# A minibinder against an EthD domain-containing protein

A leucine in a loop of the target, an EthD domain-containing protein, touched two different strands of the starting design, an 86-residue minibinder. All structures and effects described here came from computer prediction, and none was confirmed by experiment.

Target sequence: MPLKLWISREEEAEIPNFKNHEEARKYFKERYGDAFQLSEPFKVDGEQVYSYMYIVDKEKFNEMQKYMEKHNTRLINAGDPETQGFMESYQSILIFEDGRLSITH

Starting binder: GLDAADYDGEVTILLDASGVDEIRGAVIVFPDEKLVRRAFAVSIDDDEVTFYFSSTEPLTVSRAELERALAASADEERATVTVRPR

Folding the sequences together gives this model.
């Protein structure tokens, strides 16, 4: 199956400003559908950050999920050859409560 | 939009770890607060710890600085450290 492309820096520059997390979430969900999935949220200086994954390689992403469940981990050993391709399978999209974005390129 | 590919400065690392050889998670905060990254993978050697993210350049920091922050932390399972990446 053809791989999807990550959101480029040029594409990010065209994303509208959002009033809050829910508005941003709806924007990405409308555009990317099932490829846009929530991961475990976390806090930075008391502010809730919603961590999303934009899945670009579904097969490799599924392999990664099984690996993480098997090993009960969210942070893997980079030298493990079993994990080849996992890093490229998704793009991280962080959404803050006020609608700010941090997109990993 | 912001271009964060080649950040030049100190970063803050929020570690979920009981020791430098037992890092379970890391969130990297860049000082402009608009850029936060959760590490996907880690590589640890005698002198350096390298955090990897999906598809971008990894971040390499001093192992000794992380060890000192973890040893000084009041929380056995977490530390916050500010470092200049290598």
């Amino acid at each position: 199956m053809p791989l999807k492309l990550w959101i480029s820096r040029e594409e990010e520059a065209e994303i509208p400003n959002f009033k809050n997390h829910e508005e941003a979430r709806k924007y990405f969900k409308e555009r990317y559908g099932d490829a846009f999935q929530l991961s475990e949220p976390f806090k930075v200086d008391g502010e809730q950050v919603y961590s999303y994954m934009y899945i670009v390689d579904k097969e490799k992403f599924n392999e990664m999920q099984k690996y993480m469940e098997k090993h009960n981990t969210r942070l893997i050993n980079a030298g493990d050859p079993e994990t080849q391709g996992f890093m490229e399978s998704y793009q991280s999209i962080l959404i803050f409560e006020d609608g700010r974005l941090s997109i990993t390129h | 939009g912001l271009d964060a590919a080649d950040y030049d400065g100190e970063v803050t690392i929020l570690l979920d770890a009981s020791g430098v050889d037992e890092i379970r998670g890391a969130v990297i905060v860049f000082p402009d607060e608009k850029l936060v990254r959760r590490a996907f993978a880690v590589s640890i050697d005698d002198d350096e710890v390298t955090f990897y993210f999906s598809s971008t350049e990894p971040l390499t920091v001093s192992r000794a600085e992380l060890e000192r922050a973890l040893a000084a932390s009041a929380d056995e399972e977490r530390a916050t450290v500010t470092v200049r990446p290598r």

That leucine was the target's L75. Binder strand 4 formed backbone hydrogen bonds with the target's neighboring I76 and A78, while the binder's V36 rested on the target's F42, L94 and F96. Each variant was made from the current lead, initially the starting design, and compared with it.

## The strands beside the target's leucine

The first variant carried A26R, at a strand 2 alanine with no lasting target contact. The mutation was predicted to be severely damaging and was dropped. No reliable bound arrangement emerged, so the cause was uncertain, although a long, charged side chain may have found no room.

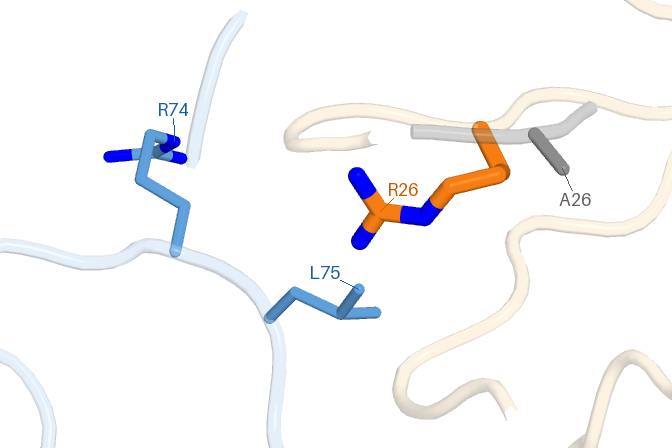
A26R is shown with the target's R74 and L75, with the old side chain gray, the new one orange and target residues blue. Dashes in these pictures mark polar contacts in a single prediction; only those that persist from model to model count as bonds in the text.

L14F and V42A were tested together. The binder's L14 grazed the target's K43 and V44, while its V42 lay against the target's L75 and paired with the backbone of I76 and A78. The mutations were predicted to be tolerated, with no clear gain, and the lead stood. F14 packed on the target's V44, and A42 kept the valine's contacts, consistent with a position that worked mainly through its backbone.

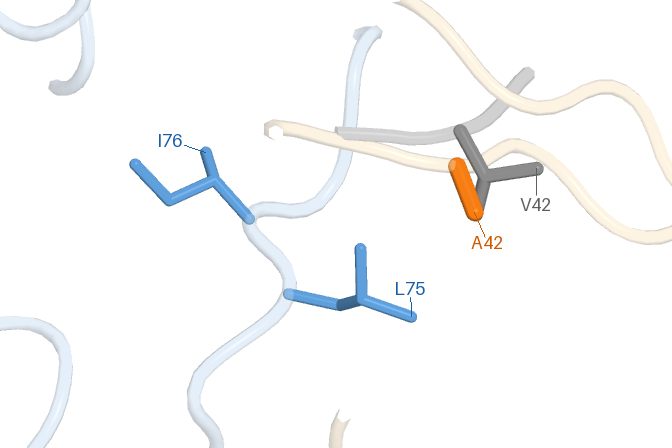
V42A is shown beside the target's L75 and I76.

E33Q and S55E altered two binder loops. The backbone of E33 had hydrogen-bonded to the target's R100, and S55 had touched the target's W6. This variant was expected to be a stronger binder and became the current lead. Q33 had no persistent contact, while E55 lay on the target's M87, near the like-charged E88. The binder's R24 gained backbone hydrogen bonds with the target's R74 and L75, which may have helped, but neither mutation could be credited alone.

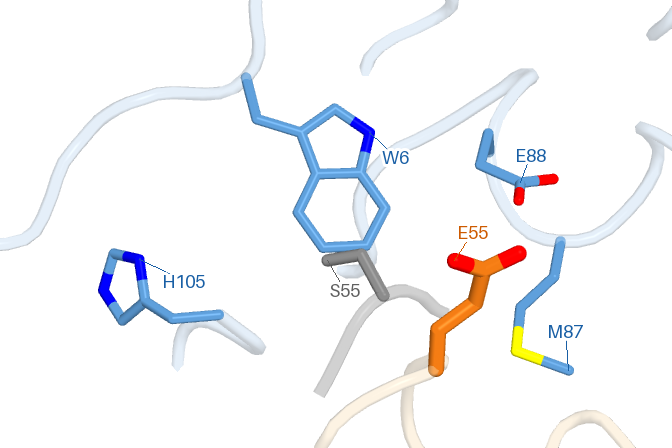
S55E is shown among the target's W6, M87, E88 and H105.

V42W returned to the binder valine against the target's L75, together with F53T, at a strand 5 residue that just brushed the target's T104. Predicted binding was essentially unchanged, and neither mutation was kept. W42 retained the packing and backbone pairing, while T53 made no regular contact. Position 42 had now accepted both alanine and tryptophan, suggesting that size mattered little there.

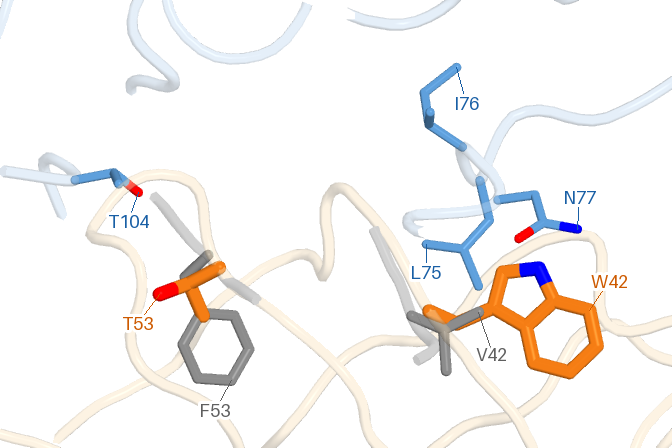
V42W and F53T are shown with the target's L75, I76, N77 and T104.

F40A shortened a strand 4 residue whose ring touched the target's M64, M68, I76, F86, M87 and Y90, and whose backbone paired with I76. The mutation was predicted to stabilize the complex and was carried forward. A40 kept the backbone bond and the contact with the target's M87, which the binder's A41 now also reached. Burying an aromatic ring often helps, but this one may have crowded the site and hindered the strand from settling.

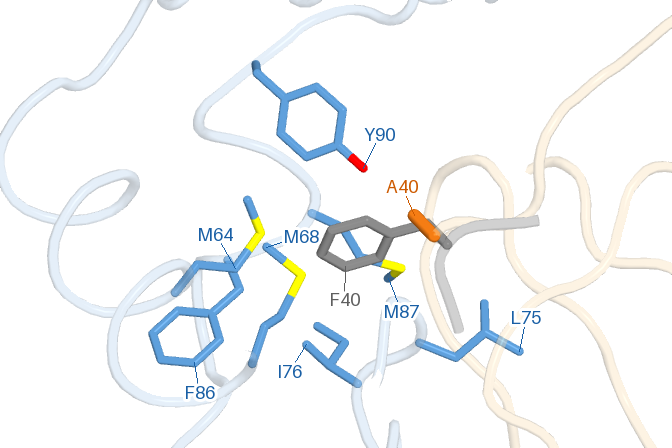
F40A is shown with the target's M64, M68, I76, F86, M87 and Y90.

In strand 2, I23L exchanged an isoleucine resting on the target's L75 for its isomer. The change was predicted to be advantageous and joined the lead. L23 only skimmed the target's T73 and L75, so added packing did not explain the gain. Leucine branches farther from the backbone, which perhaps suited the local conformation.

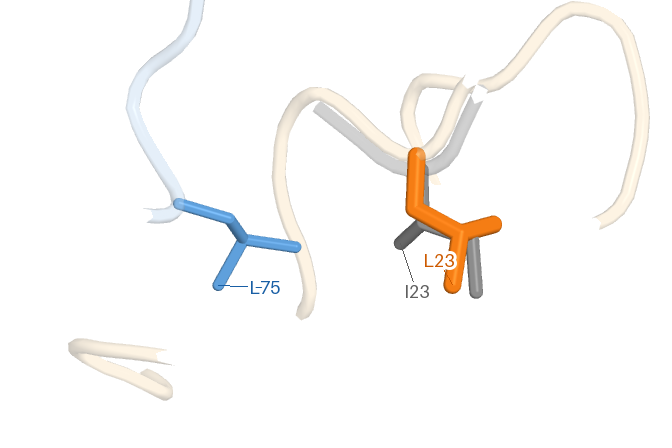
I23L is shown beside the target's L75.

## The rim and the target's sheet

E57I replaced a strand 6 glutamate that made glancing contact with the target's T104. The variant was expected to be a weaker binder and was set aside. I57 had no stable partner, and the binder's R38 came near the like-charged R74 of the target. A hydrophobic group with nothing to cover may have been a poor substitute for an acid.

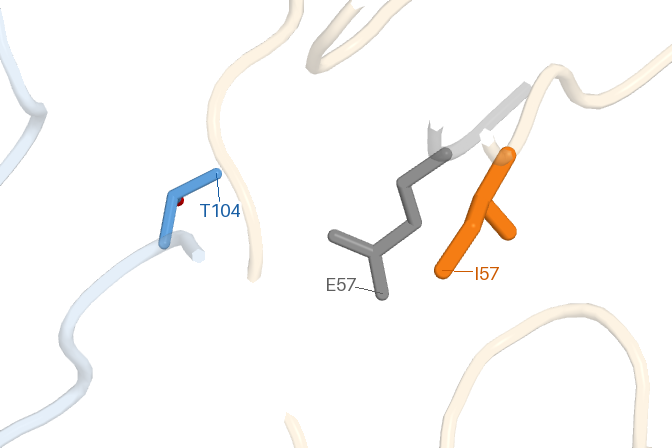
E57I is shown with the target's T104.

E57A, at the same lightly engaged glutamate, was combined with R38P. The binder's R38, in strand 3, had packed on the target's F42 and hydrogen-bonded to S51 and the backbone of E40. Together the mutations were predicted to destabilize the complex, so the lead stayed. P38 touched only the target's L94, and A57 found no firm contact. Proline cannot donate hydrogen bonds and fits strands poorly, although losing the acid at 57 could also have contributed.

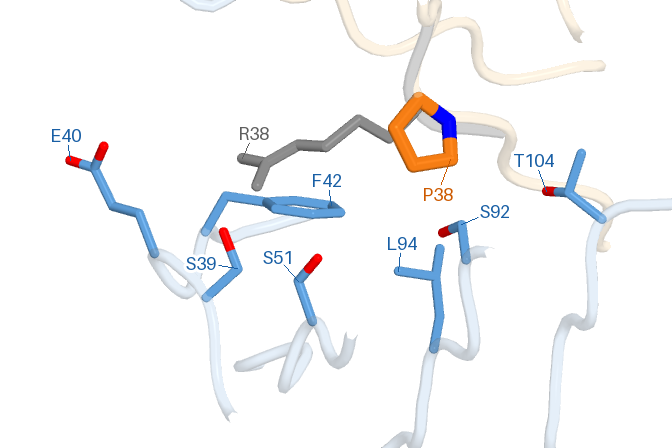
R38P is shown with the target's E40, F42, S51 and L94.

The next variant paired V27E, at a strand 2 valine lying on the target's F42, with E57D, at the glutamate near the target's T104. Stronger binding was expected, and both mutations entered the lead. E27 still packed on that phenylalanine, presumably through its methylene groups, while D57 made no steady contact. The binder's D16 gained a salt bridge with the target's R74, and the backbone of its G1 bonded to the target's R9. These indirect gains may have mattered, but the two mutations were not separated.

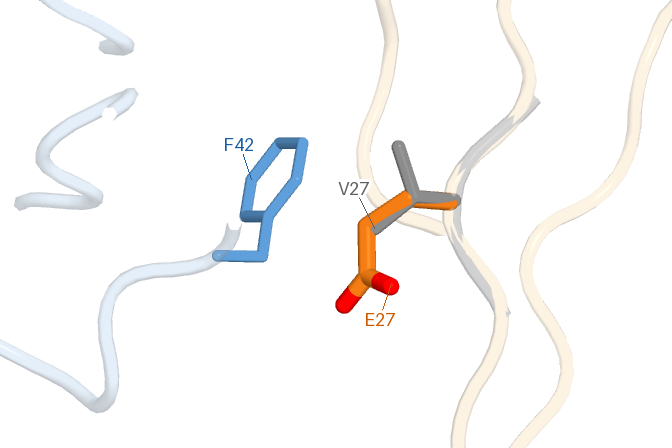
V27E is shown against the target's F42.

## Strands 2 and 4

In the current lead, the backbone of the binder's L23 hydrogen-bonded to the target's T73. The reversion L23I was combined with F53W, at the residue brushing the target's T104. The pair was predicted to be damaging and was not retained. I23 packed on the target's L75 and W53 on T104, but the bond to T73 disappeared, as did the links from the binder's G1 and D3 to the target's R9. The added packing apparently did not repay these losses.

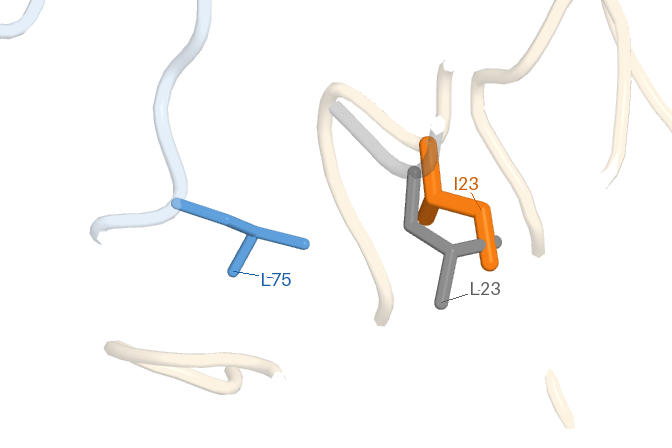
L23I is shown next to the target's L75.

A41N changed a strand 4 alanine that sat against the target's I76 and M87. This variant was expected to be a much weaker binder, leaving the lead in place. N41 touched the same residues. The likely cost was holding a larger, polar amide against nonpolar side chains that could not satisfy its hydrogen bonds.

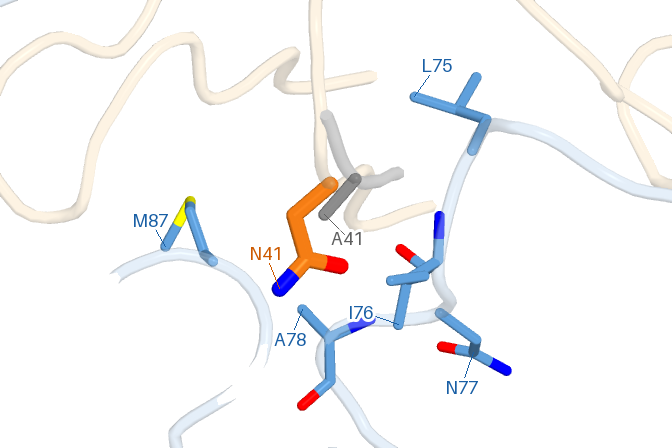
A41N is shown with the target's L75, I76, N77, A78 and M87.

L23I was also tried with A40T. The binder's L23 had bonded to the target's T73, and its A40 had paired with the target's I76 and touched M87. Strong destabilization of the complex was predicted, and the variant was discarded. Without a dependable model of the bound state, no new contacts could be assigned. Threonine may have crowded position 40, but the reversion at 23 confounded that reading.

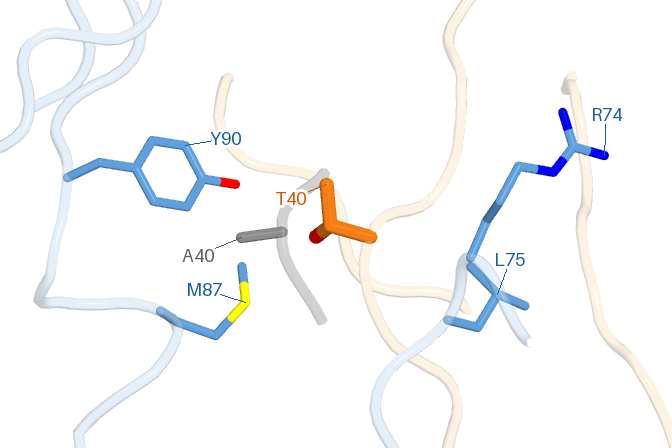
A40T is shown with the target's R74, L75, M87 and Y90.

L23V and A26V put two valines into strand 2, replacing the leucine bonded to the target's T73 and an alanine that now grazed the target's L75. They were predicted to be highly damaging, and the lead was unchanged. V23 packed on that target leucine and V26 scarcely reached it, while the bond to T73 and the binder's D16 bridge to the target's R74 were lost. Branching near the backbone at 23, added bulk at 26, or both may have shifted the strand.

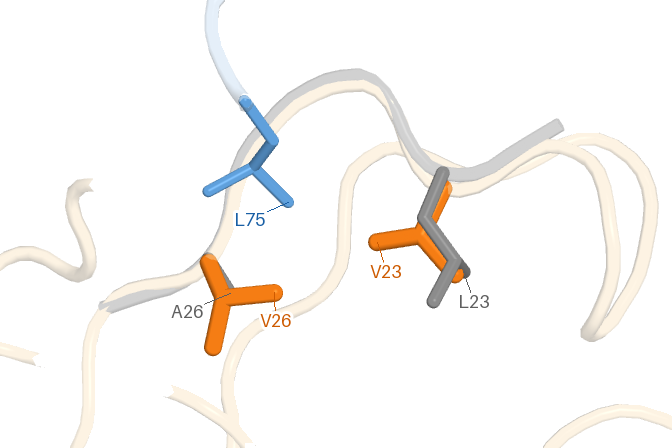
L23V and A26V are shown with the target's L75.

## The loop at position 55 and the flanking strands

E55R reversed the charge of a binder loop residue near the target's E88. Although this removed an apparent repulsion, the variant was expected to be a weaker binder and was not kept. R55 lay on the target's W6 and formed no salt bridge with E88. Hydrogen bonds from the binder's S54 to the target's H105 and from its G1 to the target's R9 vanished, suggesting a less favorable seating.

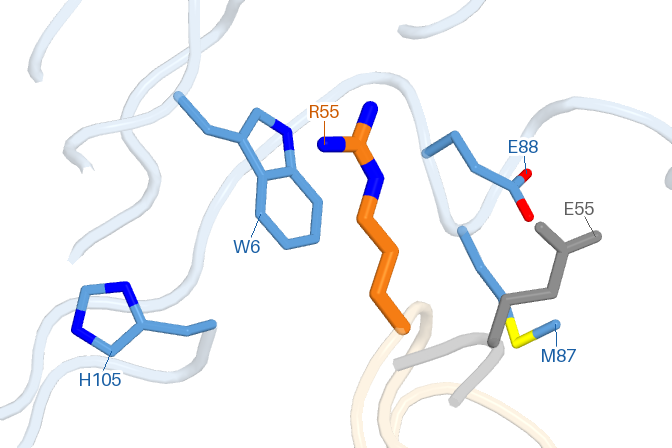
E55R is shown among the target's W6, M87, E88 and H105.

G25F added a ring to a strand 2 glycine that lightly touched the target's R74 and L75. The mutation was predicted to destabilize the complex greatly and was dropped. F25 hardly met the target's L75, while the binder lost the salt bridges from D3 and D16 and the packing of V29 on the target's V44. The ring probably did not fit and displaced the binder.

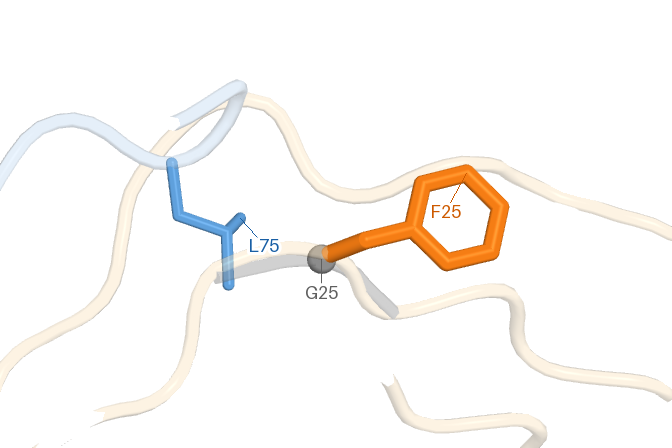
G25F is shown by the target's L75, with the old binder laid onto the new pose.

R38K and E55N replaced the binder arginine engaging the target's E40, F42 and S51, and the glutamate near the target's E88. Weaker binding was expected, and the lead held. K38 hydrogen-bonded to the target's S39, S51 and E40 backbone but no longer packed on F42, and N55 touched the target's W6. The bonds to the target's R9 and H105 that were lost with E55R were lost again, hinting that position 55 shared responsibility.

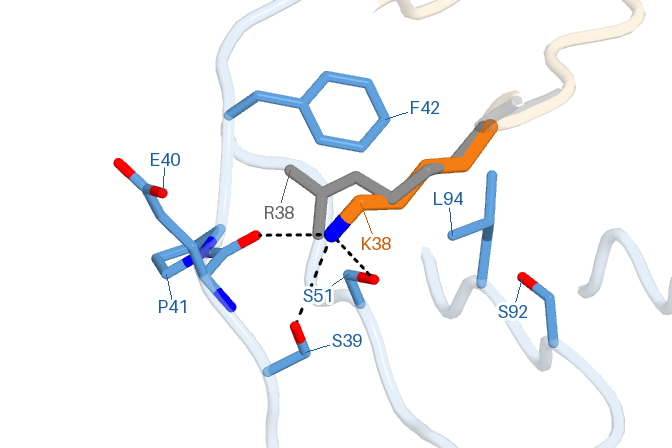
R38K is shown with the target's S39, E40, F42 and S51.

## The assembled interface

The best design carried I23L, V27E, E33Q, F40A, S55E and E57D. It was expected to be a far stronger binder than the starting design, and its interface was modelled with confidence.

Final binder: GLDAADYDGEVTILLDASGVDELRGAEIVFPDQKLVRRAAAVSIDDDEVTFYFSETDPLTVSRAELERALAASADEERATVTVRPR

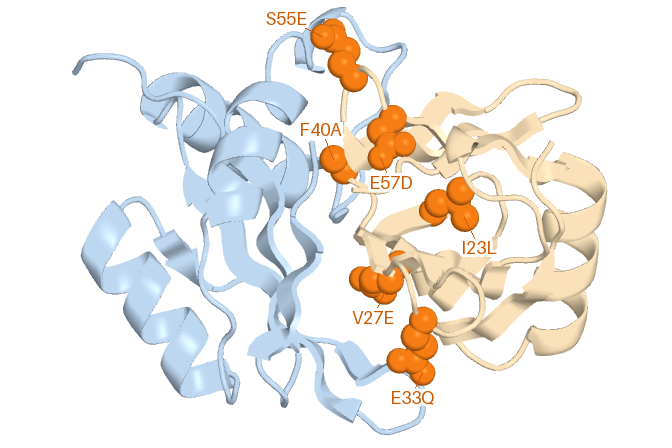
The final complex is shown with the target pale blue, the binder pale orange and side chains differing from the start as orange spheres.

The predictions favored backbone pairing with the target's loop from R74 to A78, through binder positions 24, 40 and 42. Alanine suited 40 and 41, whereas 42 accepted small and large nonpolar side chains. Strand 2 did best with leucine at 23, glycine at 25 and alanine at 26.

The binder's V36 covered the target's F42, L94 and F96, and its R38 combined hydrogen bonding with packing, although neither residue was tested alone. At the edges, the binder's D3 and D16 formed salt bridges with the target's R9 and R74, and the preferred designs had acids at 27, 55 and 57. The predictions argued against bulk at 25, 26 or 40, a polar amide at 41, isoleucine at 57 and arginine at 55.